A small binder has to hold a folded target whose exposed edge offers two kinds of chemistry close together: a greasy patch that rewards nonpolar side chains, and a polar rim where charges need partners. What does each place in the binder have to supply? The target is an OmpA-like domain-containing protein from an unclassified Candidatus Rokubacteria. Every structure and every binding outcome here is computed; none has been measured.

Target sequence: MENVQFESGRAEIQAKCADKIAKLAAWMNENRQVAIALDGHVDDTKANDNDPTLGGRRVSAVRGALIAAGIAPGRISAGTFGAREPVCRDATDECLALNRRVEVLGARP

Starting design, a 78-residue minibinder: MVEEIVKELYEAKKKGDKKALKKAKKKLKKLQKDNFAIDLSSPNYAVAKIRKDGKVIKEVMFDGKTNTVIVFEPIKIQ

This is the structural model for those sequences.
Amino acid sequence: MENVQFESGRAEIQAKCADKIAKLAAWMNENRQVAIALDGHVDDTKANDNDPTLGGRRVSAVRGALIAAGIAPGRISAGTFGAREPVCRDATDECLALNRRVEVLGARP
Amino acid sequence: MVEEIVKELYEAKKKGDKKALKKAKKKLKKLQKDNFAIDLSSPNYAVAKIRKDGKVIKEVMFDGKTNTVIVFEPIKIQ
Repeated sequence: MENVQFESGRAEIQAKCADKIAKLAAWMNENRQVAIALDGHVDDTKANDNDPTLGGRRVSAVRGALIAAGIAPGRISAGTFGAREPVCRDATDECLALNRRVEVLGARP
Repeated sequence: MVEEIVKELYEAKKKGDKKALKKAKKKLKKLQKDNFAIDLSSPNYAVAKIRKDGKVIKEVMFDGKTNTVIVFEPIKIQ
């Protein structure tokens, strides 16, 4: 599954990501035994994204959208890694934007 | 095993045992080198993310409320 991307300094789910989250919720409804982990990340090279609360707020937005789509809260684990786990390290804005994200991982019992 | 080390991280954090915490981190580094990251920000769990070739291949969580290990992996839903 592709990561959920965010604008610099923002935690709102972008409209272009709504289908991605809806597909995740549908998949979880079809696979009721599955639990997921949501991991929040920031880009500490941008002053407005270098906020210790931002990764958690991004996870809360995705978690909240899944709950609103009917997913039981106990199926969703939340974590935050700040800027410690970049997916792209080049100095270009396009590369650094990939780090502003929520990652989704799944577990079957 | 990564699962046992993550439990050690949780127990060391819960006890406030800084020596045990450093020892568990060293064990994980010996096993994974630099291909891991840890989340100990909550008193209720300990997490290690494991990388290969720059990509997360699994995430191991010890859940202190249920005393269980959960292994998360990348998912495909297309």

On the target, Met1, Leu24, Trp27, Ala35, Ile36, Ala37, Leu105, Gly106 and Ala107 form the mostly nonpolar part, while Asp39, Arg84, Glu85, Arg101 and Glu103 bring charge. Each step below tests substitutions on the working design, which at first is the starting design.

The first step combines Ser41Ile, Glu59Thr and Lys76Asp. In the binder, loop residue Ser41 grazes target Thr80, and Lys76, near the end of the chain, grazes Met1 and Trp27. Glu59, on the third strand, lies against Leu105 but close to the like charge of target Asp39. Which better describes the triple variant: a stronger binder than the working design, or a weaker one?

Prediction: a weaker one, so the working design stays. Ile41 finds no steady contact, and Thr59 and Asp76 make only slight ones. Nearby, binder Lys49 loses its salt bridge with target Asp39, and binder Asp39 and Tyr45 lose hydrogen bonds to the target backbone. Those polar losses probably matter, but the three substitutions cannot be separated.

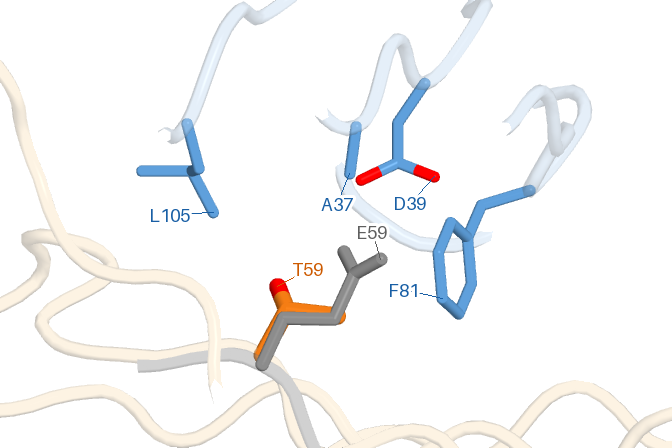
Close-up of Glu59Thr, old side chain gray and new one orange, with target Ala37, Asp39, Phe81 and Leu105 in blue. In every panel, a dashed line is a polar contact in that particular model; the text goes by what most predictions agree on, which may be fewer bonds.

Next comes Phe72Tyr alone. Phe72 sits on the binder's fourth strand, its ring against target Ala35, Ile36, Ala37, Leu105, Gly106 and Ala107. I am working through a panel of designs and would appreciate your view: does this substitution make the binder stick better?

Prediction: no, binding stays roughly where it was, and Phe72 is kept. Tyr72 holds every one of those contacts except Ala35. The likely reason is that one aromatic ring replaces another of similar size.

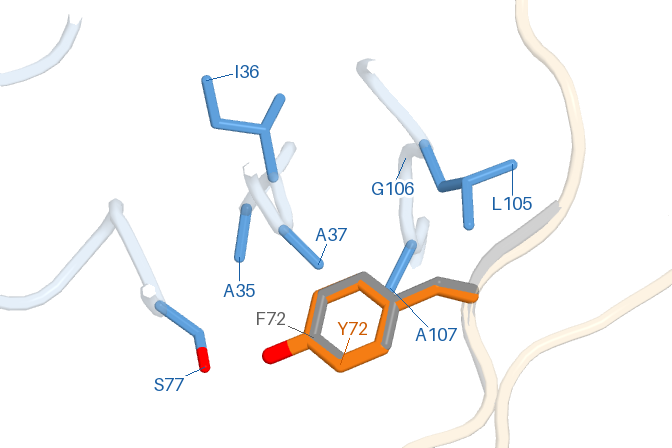
Close-up of Phe72Tyr with target Ala35, Ile36, Ala37, Ser77, Leu105, Gly106 and Ala107.

Now Val47Arg. Val47, on the second strand, only brushes target Phe81. Tell me whether this substitution affects how the binder binds the target.

Prediction: it seems to; binding improves, and Arg47 joins the working design. The new side chain hydrogen-bonds to Ser77 and to the backbone of Ala78, and lies against Gly79 and Phe81. A long, polar side chain probably suits this spot because it can do both jobs.

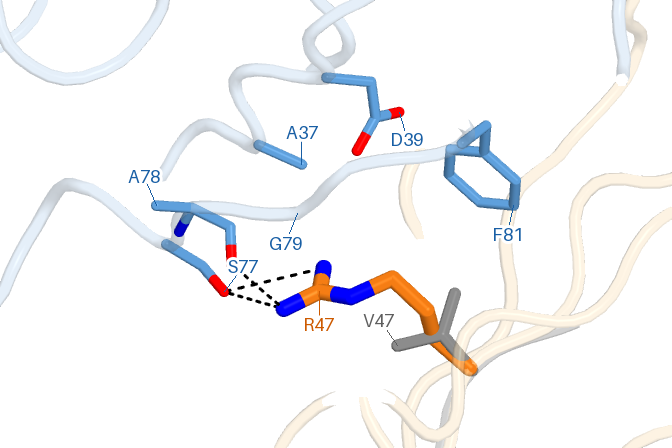
Close-up of Val47Arg with target Ala37, Asp39, Ser77, Ala78, Gly79 and Phe81.

This step joins Glu59Arg, Phe72Ile and Glu73Asp. Glu59 rests on target Leu105, Phe72 covers the nonpolar patch, and Glu73 pairs backbone to backbone with Gly106. If all three went into the binder, would the complex be more or less stable?

Prediction: much less stable, so the working design is unchanged. Arg59 still rests on Leu105, and Asp73 keeps its backbone pairing and gains a salt bridge with Arg108. Ile72, however, reaches only Ala37 and Leu105, and Arg47 gives up its hydrogen bonds for a salt bridge with target Asp39. Thinner cover at 72 may contribute, though the blame is shared.

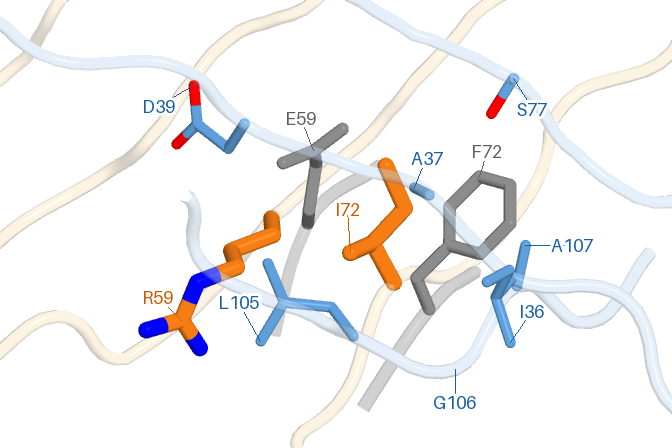
Close-up of Phe72Ile and Glu59Arg with target Ile36, Ala37, Asp39, Ser77, Leu105, Gly106 and Ala107.

Take Arg51Lys, Phe72Arg and Ile77Pro together. Arg51 forms a salt bridge with target Glu85, Phe72 covers the nonpolar patch, and Ile77, in the tail, packs against Met1, Lys23, Leu24 and Trp27. Sort the trio into one of three bins: stronger binder, weaker binder, or no change.

Prediction: weaker binder, by a wide margin; the working design stands. The model gives no trustworthy placement, so no new contacts can be described. A charged side chain facing a nonpolar patch is one plausible strain, but not a proven cause.

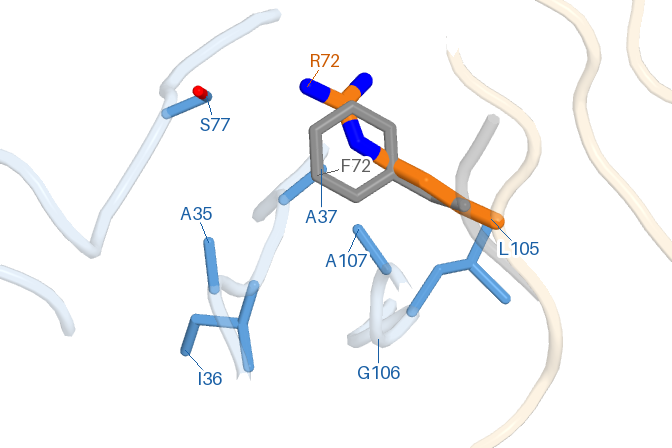
Close-up of Phe72Arg with target Ala35, Ile36, Ala37, Ser77, Leu105, Gly106 and Ala107.

Consider Arg47Trp, Val56Phe and Ile77Tyr. Arg47 makes its hydrogen bonds to Ser77 and Ala78, Val56 packs on Leu105, and Ile77 sits in the pocket around Met1 and Trp27. Which better describes this variant: a stronger binder than the working design, or a weaker one?

Prediction: a far weaker one, and it is set aside. Trp47 packs on Ala37, Ser77, Ala78 and Gly79 but makes no hydrogen bond; Phe56 stays on Leu105; Tyr77 keeps only Met1 and Trp27. Lost polar contacts at 47 may be part of the cost, which the three substitutions share.

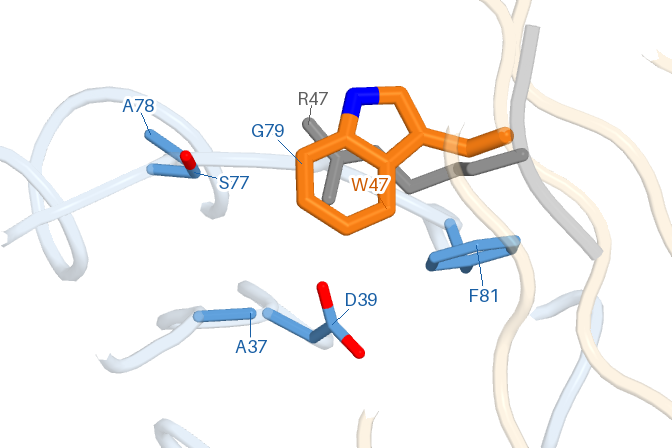
Close-up of Arg47Trp with target Ala37, Asp39, Ser77, Ala78, Gly79 and Phe81.

Here the set is Ser41Asp, Tyr45Phe and Ile75Ala. Ser41 grazes Thr80, Tyr45 grazes Ala78 and Gly79, and Ile75 pairs its backbone with Met1 while its side chain packs on Trp27 and Gly106. Does this set make the binder stick better to the target?

Prediction: no, it makes binding much worse, and nothing is carried forward. Ala75 keeps the backbone pairing but not the packing, as might be expected of so small a side chain. Binder Ile38 and Asp39 also lose hydrogen bonds to Arg84 and Thr80, so position 75 cannot be singled out.

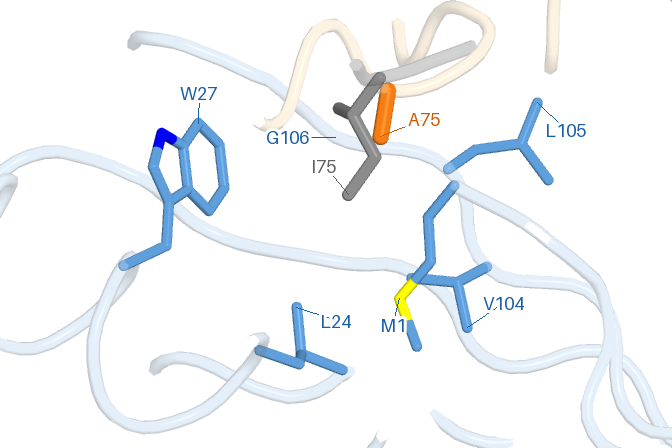
Close-up of Ile75Ala with target Met1, Leu24, Trp27, Val104, Leu105 and Gly106.

The next set is Phe36Leu, Val71Ile and Ile77Thr. Phe36 touches Glu85 lightly, Val71 does the same with Gly106 and Ala107, and Ile77 packs on Met1, Lys23, Leu24 and Trp27. Tell me whether the set affects how the binder binds.

Prediction: it seems to; binding weakens, and the working design holds. Leu36 and Ile71 keep their light touches, while Thr77 loses Lys23. Arg51 gains a salt bridge with Glu103 but comes close to Arg101. Thr77, smaller and more polar than isoleucine, may fit the greasy pocket less well.

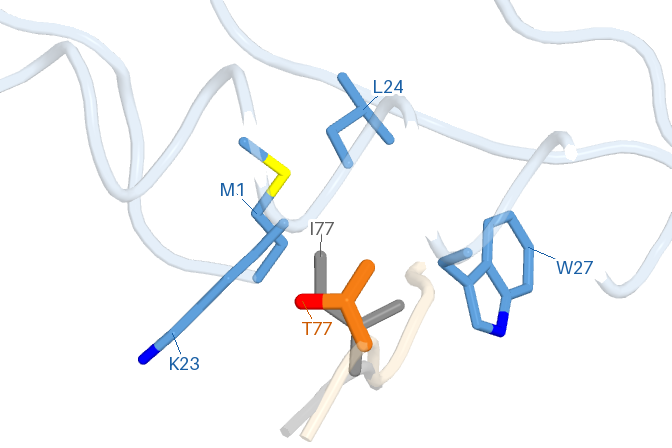
Close-up of Ile77Thr with target Met1, Lys23, Leu24 and Trp27.

Now Lys33Gly, Ile38Leu and Tyr45Glu. Lys33 has no steady contact, Ile38 hydrogen-bonds through its backbone to target Arg84, and Tyr45 grazes Ala78 and Gly79. With these in place, would the complex be more or less stable?

Prediction: more stable, and all three enter the working design. Leu38 keeps the backbone bond, Glu45 grazes Ser77 and Ala78, and Gly33 still touches nothing. Elsewhere, binder Asp39 now packs on Thr80 and Phe72 on Ser77. These modest changes do not clearly explain the gain or show which substitution brings it.

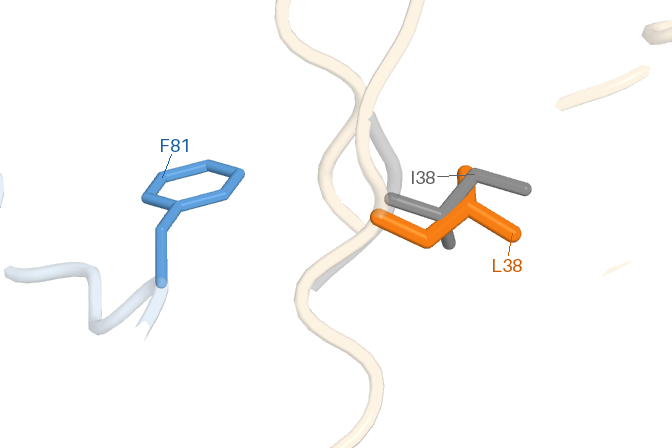
Close-up of Ile38Leu with target Phe81.

Asp34Asn is a single substitution in a binder loop, where Asp34 has no steady contact with the target. Stronger binder, weaker binder, or no change?

Prediction: no change, and Asp34 is retained. Asn34 touches nothing either, which probably accounts for the result.

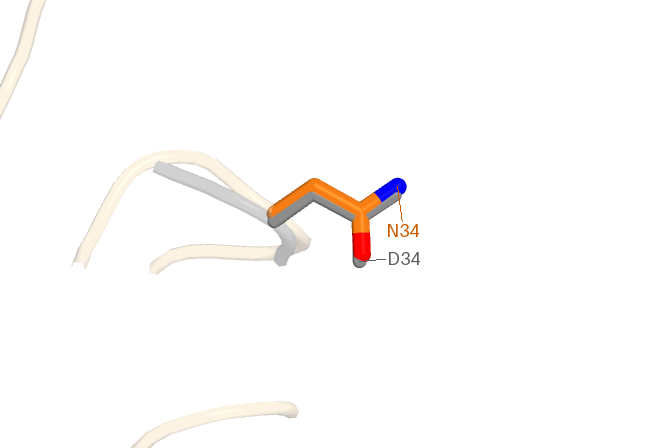
Close-up of Asp34Asn, with no target residue near enough to be drawn.

This step groups Thr68Lys, Phe72Tyr and Glu73His. Thr68 has no steady contact, Phe72 covers the nonpolar patch and also Ser77, and Glu73 pairs its backbone with Gly106. Is the variant a stronger binder than the working design, or a weaker one?

Prediction: a stronger one, and all three are carried forward. Lys68 still touches nothing, His73 keeps the backbone pairing, and Tyr72 gives up Ala35 and Ser77 while holding the rest. The contacts do not explain the improvement. Phe72Tyr alone made no difference earlier, in a slightly different background, so its partners may matter more.

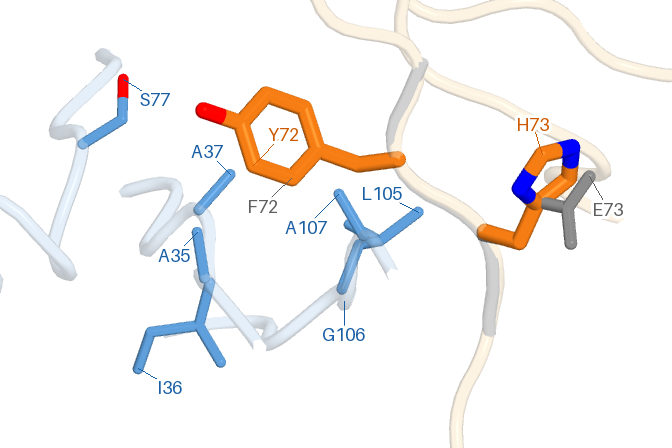
Close-up of Phe72Tyr and Glu73His with target Ala35, Ile36, Ala37, Ser77, Leu105, Gly106 and Ala107.

Next, Ala37Gly, Arg51Gln and Val71Pro. Binder Ala37 packs on Phe81 and Glu85, Arg51 holds Glu85 by a salt bridge, and Val71 grazes Gly106 and Ala107. Would you expect this trio to improve binding?

Prediction: no, it makes binding much worse, and the working design remains. Gly37 makes only slight contact, Gln51 replaces the salt bridge with a hydrogen bond, and Pro71 still grazes its neighbors. Losing the charge pairing with Glu85 may hurt, but the trio cannot be untangled.

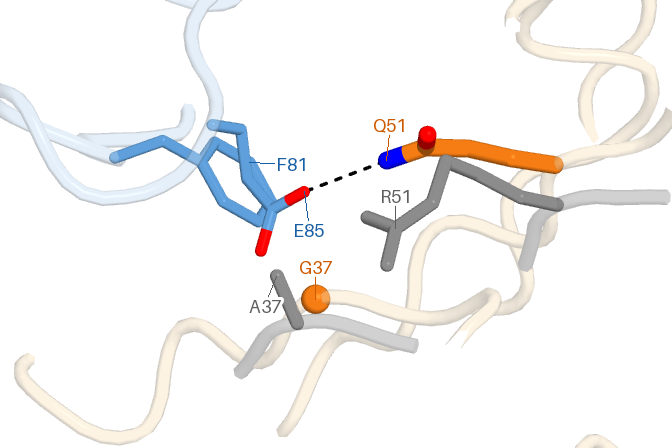
Close-up of Ala37Gly and Arg51Gln with target Phe81 and Glu85.

Here are Lys58Thr, Val71Ala and Tyr72Arg. Lys58 grazes Leu105, Val71 grazes Gly106 and Ala107, and Tyr72 packs on Ile36, Ala37, Leu105, Gly106 and Ala107. Does the set affect how the binder binds?

Prediction: it seems to; binding weakens greatly, and the set is dropped. The binder's placement is too uncertain to read contacts from. Putting a charge where the aromatic ring sat is a reasonable suspect, no more.

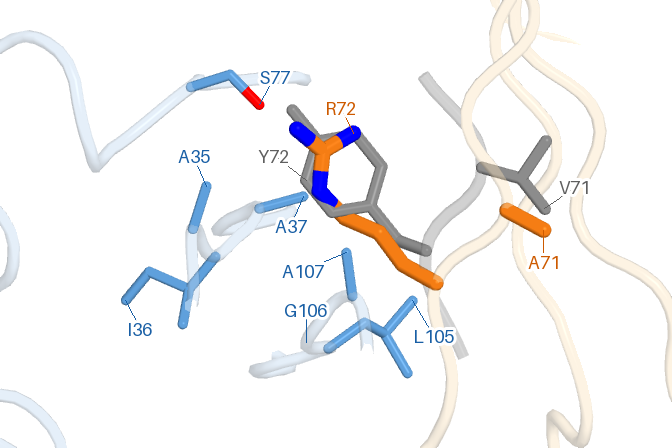
Close-up of Tyr72Arg and Val71Ala with target Ala35, Ile36, Ala37, Ser77, Leu105, Gly106 and Ala107.

Try Leu38Ile, Glu45Tyr and Arg47Phe. Leu38 bonds through its backbone to Arg84, Glu45 grazes Ser77 and Ala78, and Arg47 makes two hydrogen bonds while packing on Gly79 and Phe81. Is the resulting complex more or less stable?

Prediction: less stable, so the working design is kept. Ile38 keeps its bond, Tyr45 has no steady contact, and Phe47 packs on Ser77, Ala78 and Gly79. Tyr72 gains a hydrogen bond to Ser77, but phenylalanine cannot replace those arginine made, a likely part of the loss.

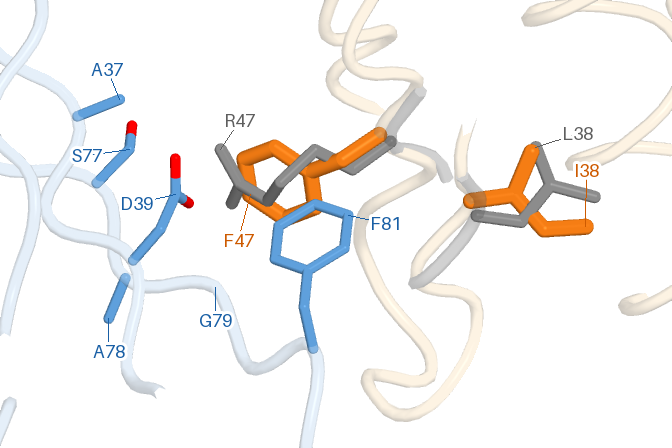
Close-up of Arg47Phe and Leu38Ile with target Ala37, Asp39, Ser77, Ala78, Gly79 and Phe81.

Sort Arg51Leu, Glu59Ala and Ile75Phe, taken together, into a bin: stronger, weaker, or no change. Arg51 pairs with Glu85, Glu59 sits near the like charge of target Asp39, and Ile75 packs on Trp27 and Gly106.

Prediction: weaker binder, by a large margin; nothing is adopted. Phe75 spreads over Met1, Leu24, Trp27, Val104, Leu105 and Gly106, yet Leu51 only grazes Glu85 and Ala59 only grazes Leu105. The lost salt bridge may outweigh the added packing.

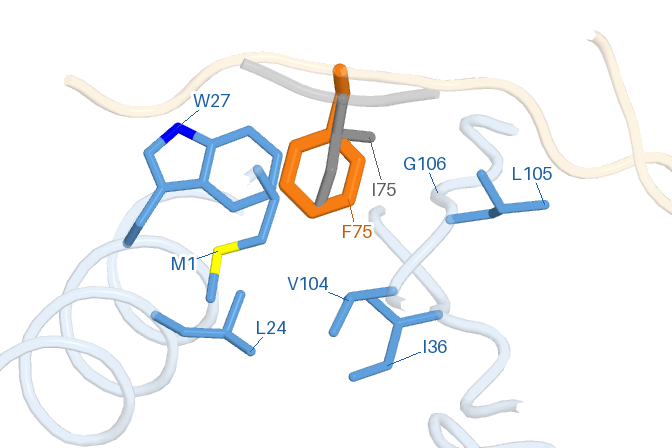
Close-up of Ile75Phe with target Met1, Leu24, Trp27, Ile36, Val104, Leu105 and Gly106.

Now Leu38Met, Ile70Leu and Ile77Tyr. Leu38 has its backbone bond to Arg84, Ile70 grazes Ala107, and Ile77 packs on Met1, Leu24 and Trp27. Which is this variant, a stronger binder or a weaker one?

Prediction: a far weaker one, leaving the working design in place. Met38 keeps the bond and Leu70 loses its light touch. Tyr77 gains Lys23 but loses Leu24, while Ile75 picks up Val104 and Leu105. The bulkier, more polar tyrosine may suit the pocket poorly, though it is not tested alone.

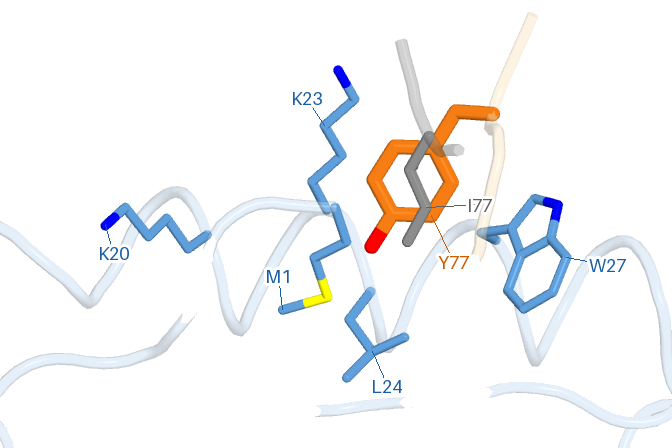
Close-up of Ile77Tyr with target Met1, Lys20, Lys23, Leu24 and Trp27.

Consider Arg47Ser, Val71Ile and Tyr72Gln. Arg47 hydrogen-bonds to Ser77 and Ala78, Val71 grazes Gly106 and Ala107, and Tyr72 covers the nonpolar patch. Does the set help the binder hold on?

Prediction: no, binding becomes much worse, and the set is rejected. Again the modelled placement is too unsure to list contacts. Shortening 47 and removing the ring at 72 could both contribute.

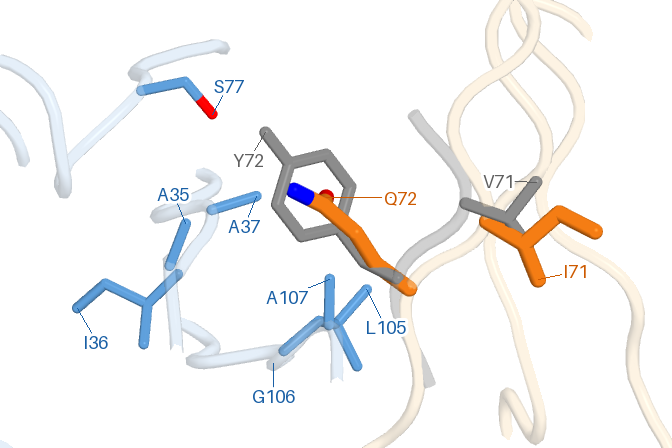
Close-up of Tyr72Gln and Val71Ile with target Ala35, Ile36, Ala37, Ser77, Leu105, Gly106 and Ala107.

Glu45Trp stands alone. Glu45 lightly touches target Ser77 and Ala78. Tell me whether the substitution affects binding.

Prediction: it seems to; binding weakens, and Glu45 stays. Trp45 grazes only Ala78, and binder Asp39 no longer packs on Thr80. The large ring apparently finds no useful surface here.

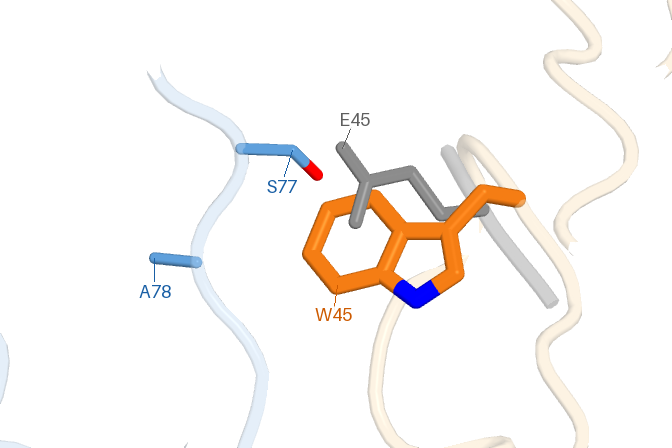
Close-up of Glu45Trp with target Ser77 and Ala78.

Arg47Thr is also a lone substitution, replacing the side chain that bonds to Ser77 and Ala78 and packs on Gly79 and Phe81. Is the complex more or less stable with it?

Prediction: much less stable, and Arg47 is retained. Thr47 merely grazes Phe81, and both hydrogen bonds are gone. Threonine is probably too short to do arginine's work.

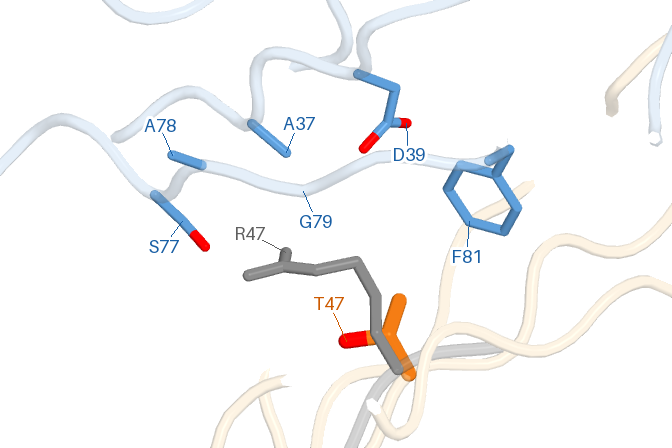
Close-up of Arg47Thr with target Ala37, Asp39, Ser77, Ala78, Gly79 and Phe81.

The best design is therefore the starting design with Lys33Gly, Ile38Leu, Tyr45Glu, Val47Arg, Thr68Lys, Phe72Tyr and Glu73His. It is predicted to bind far better than the start.

Final design: MVEEIVKELYEAKKKGDKKALKKAKKKLKKLQGDNFALDLSSPNEARAKIRKDGKVIKEVMFDGKTNKVIVYHPIKIQ

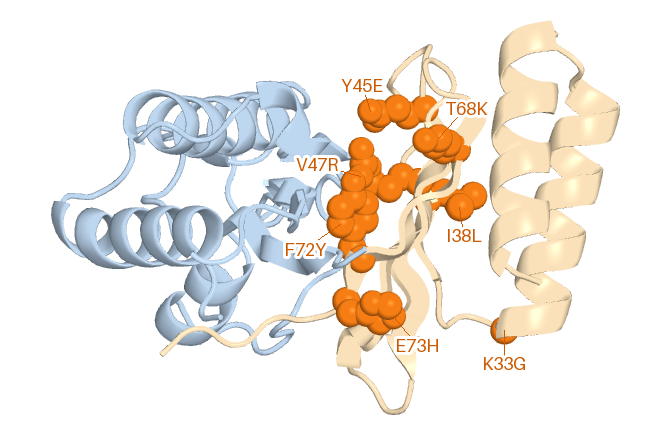
The whole final complex, target pale blue and binder pale orange, with side chains that differ from the start as orange spheres.

What does this target want from a binder? The predictions favor arginine at 47, the clearest lesson: it beats valine and threonine in single substitutions, and tryptophan, phenylalanine and serine appear only in losing sets. At 72 they favor an aromatic ring, Phe or Tyr, over the nonpolar patch; isoleucine, arginine and glutamine there all belong to sets that fare far worse. Isoleucine at 75 and 77 fits the surface around Met1 and Trp27, and no tested replacement belongs to a winning set, although none is tested alone. Arg51, paired with Glu85, looks worth keeping on the same shared evidence. At 45, glutamate is favored over tryptophan. Positions 38 and 73 contribute through their backbones, which tolerate several side chains. Glu59 remains a puzzle: it sits near a like charge, yet every set replacing it loses. The things to avoid, then, are charge on the greasy patch, short or purely nonpolar side chains at 47, and the loss of Arg51's charge.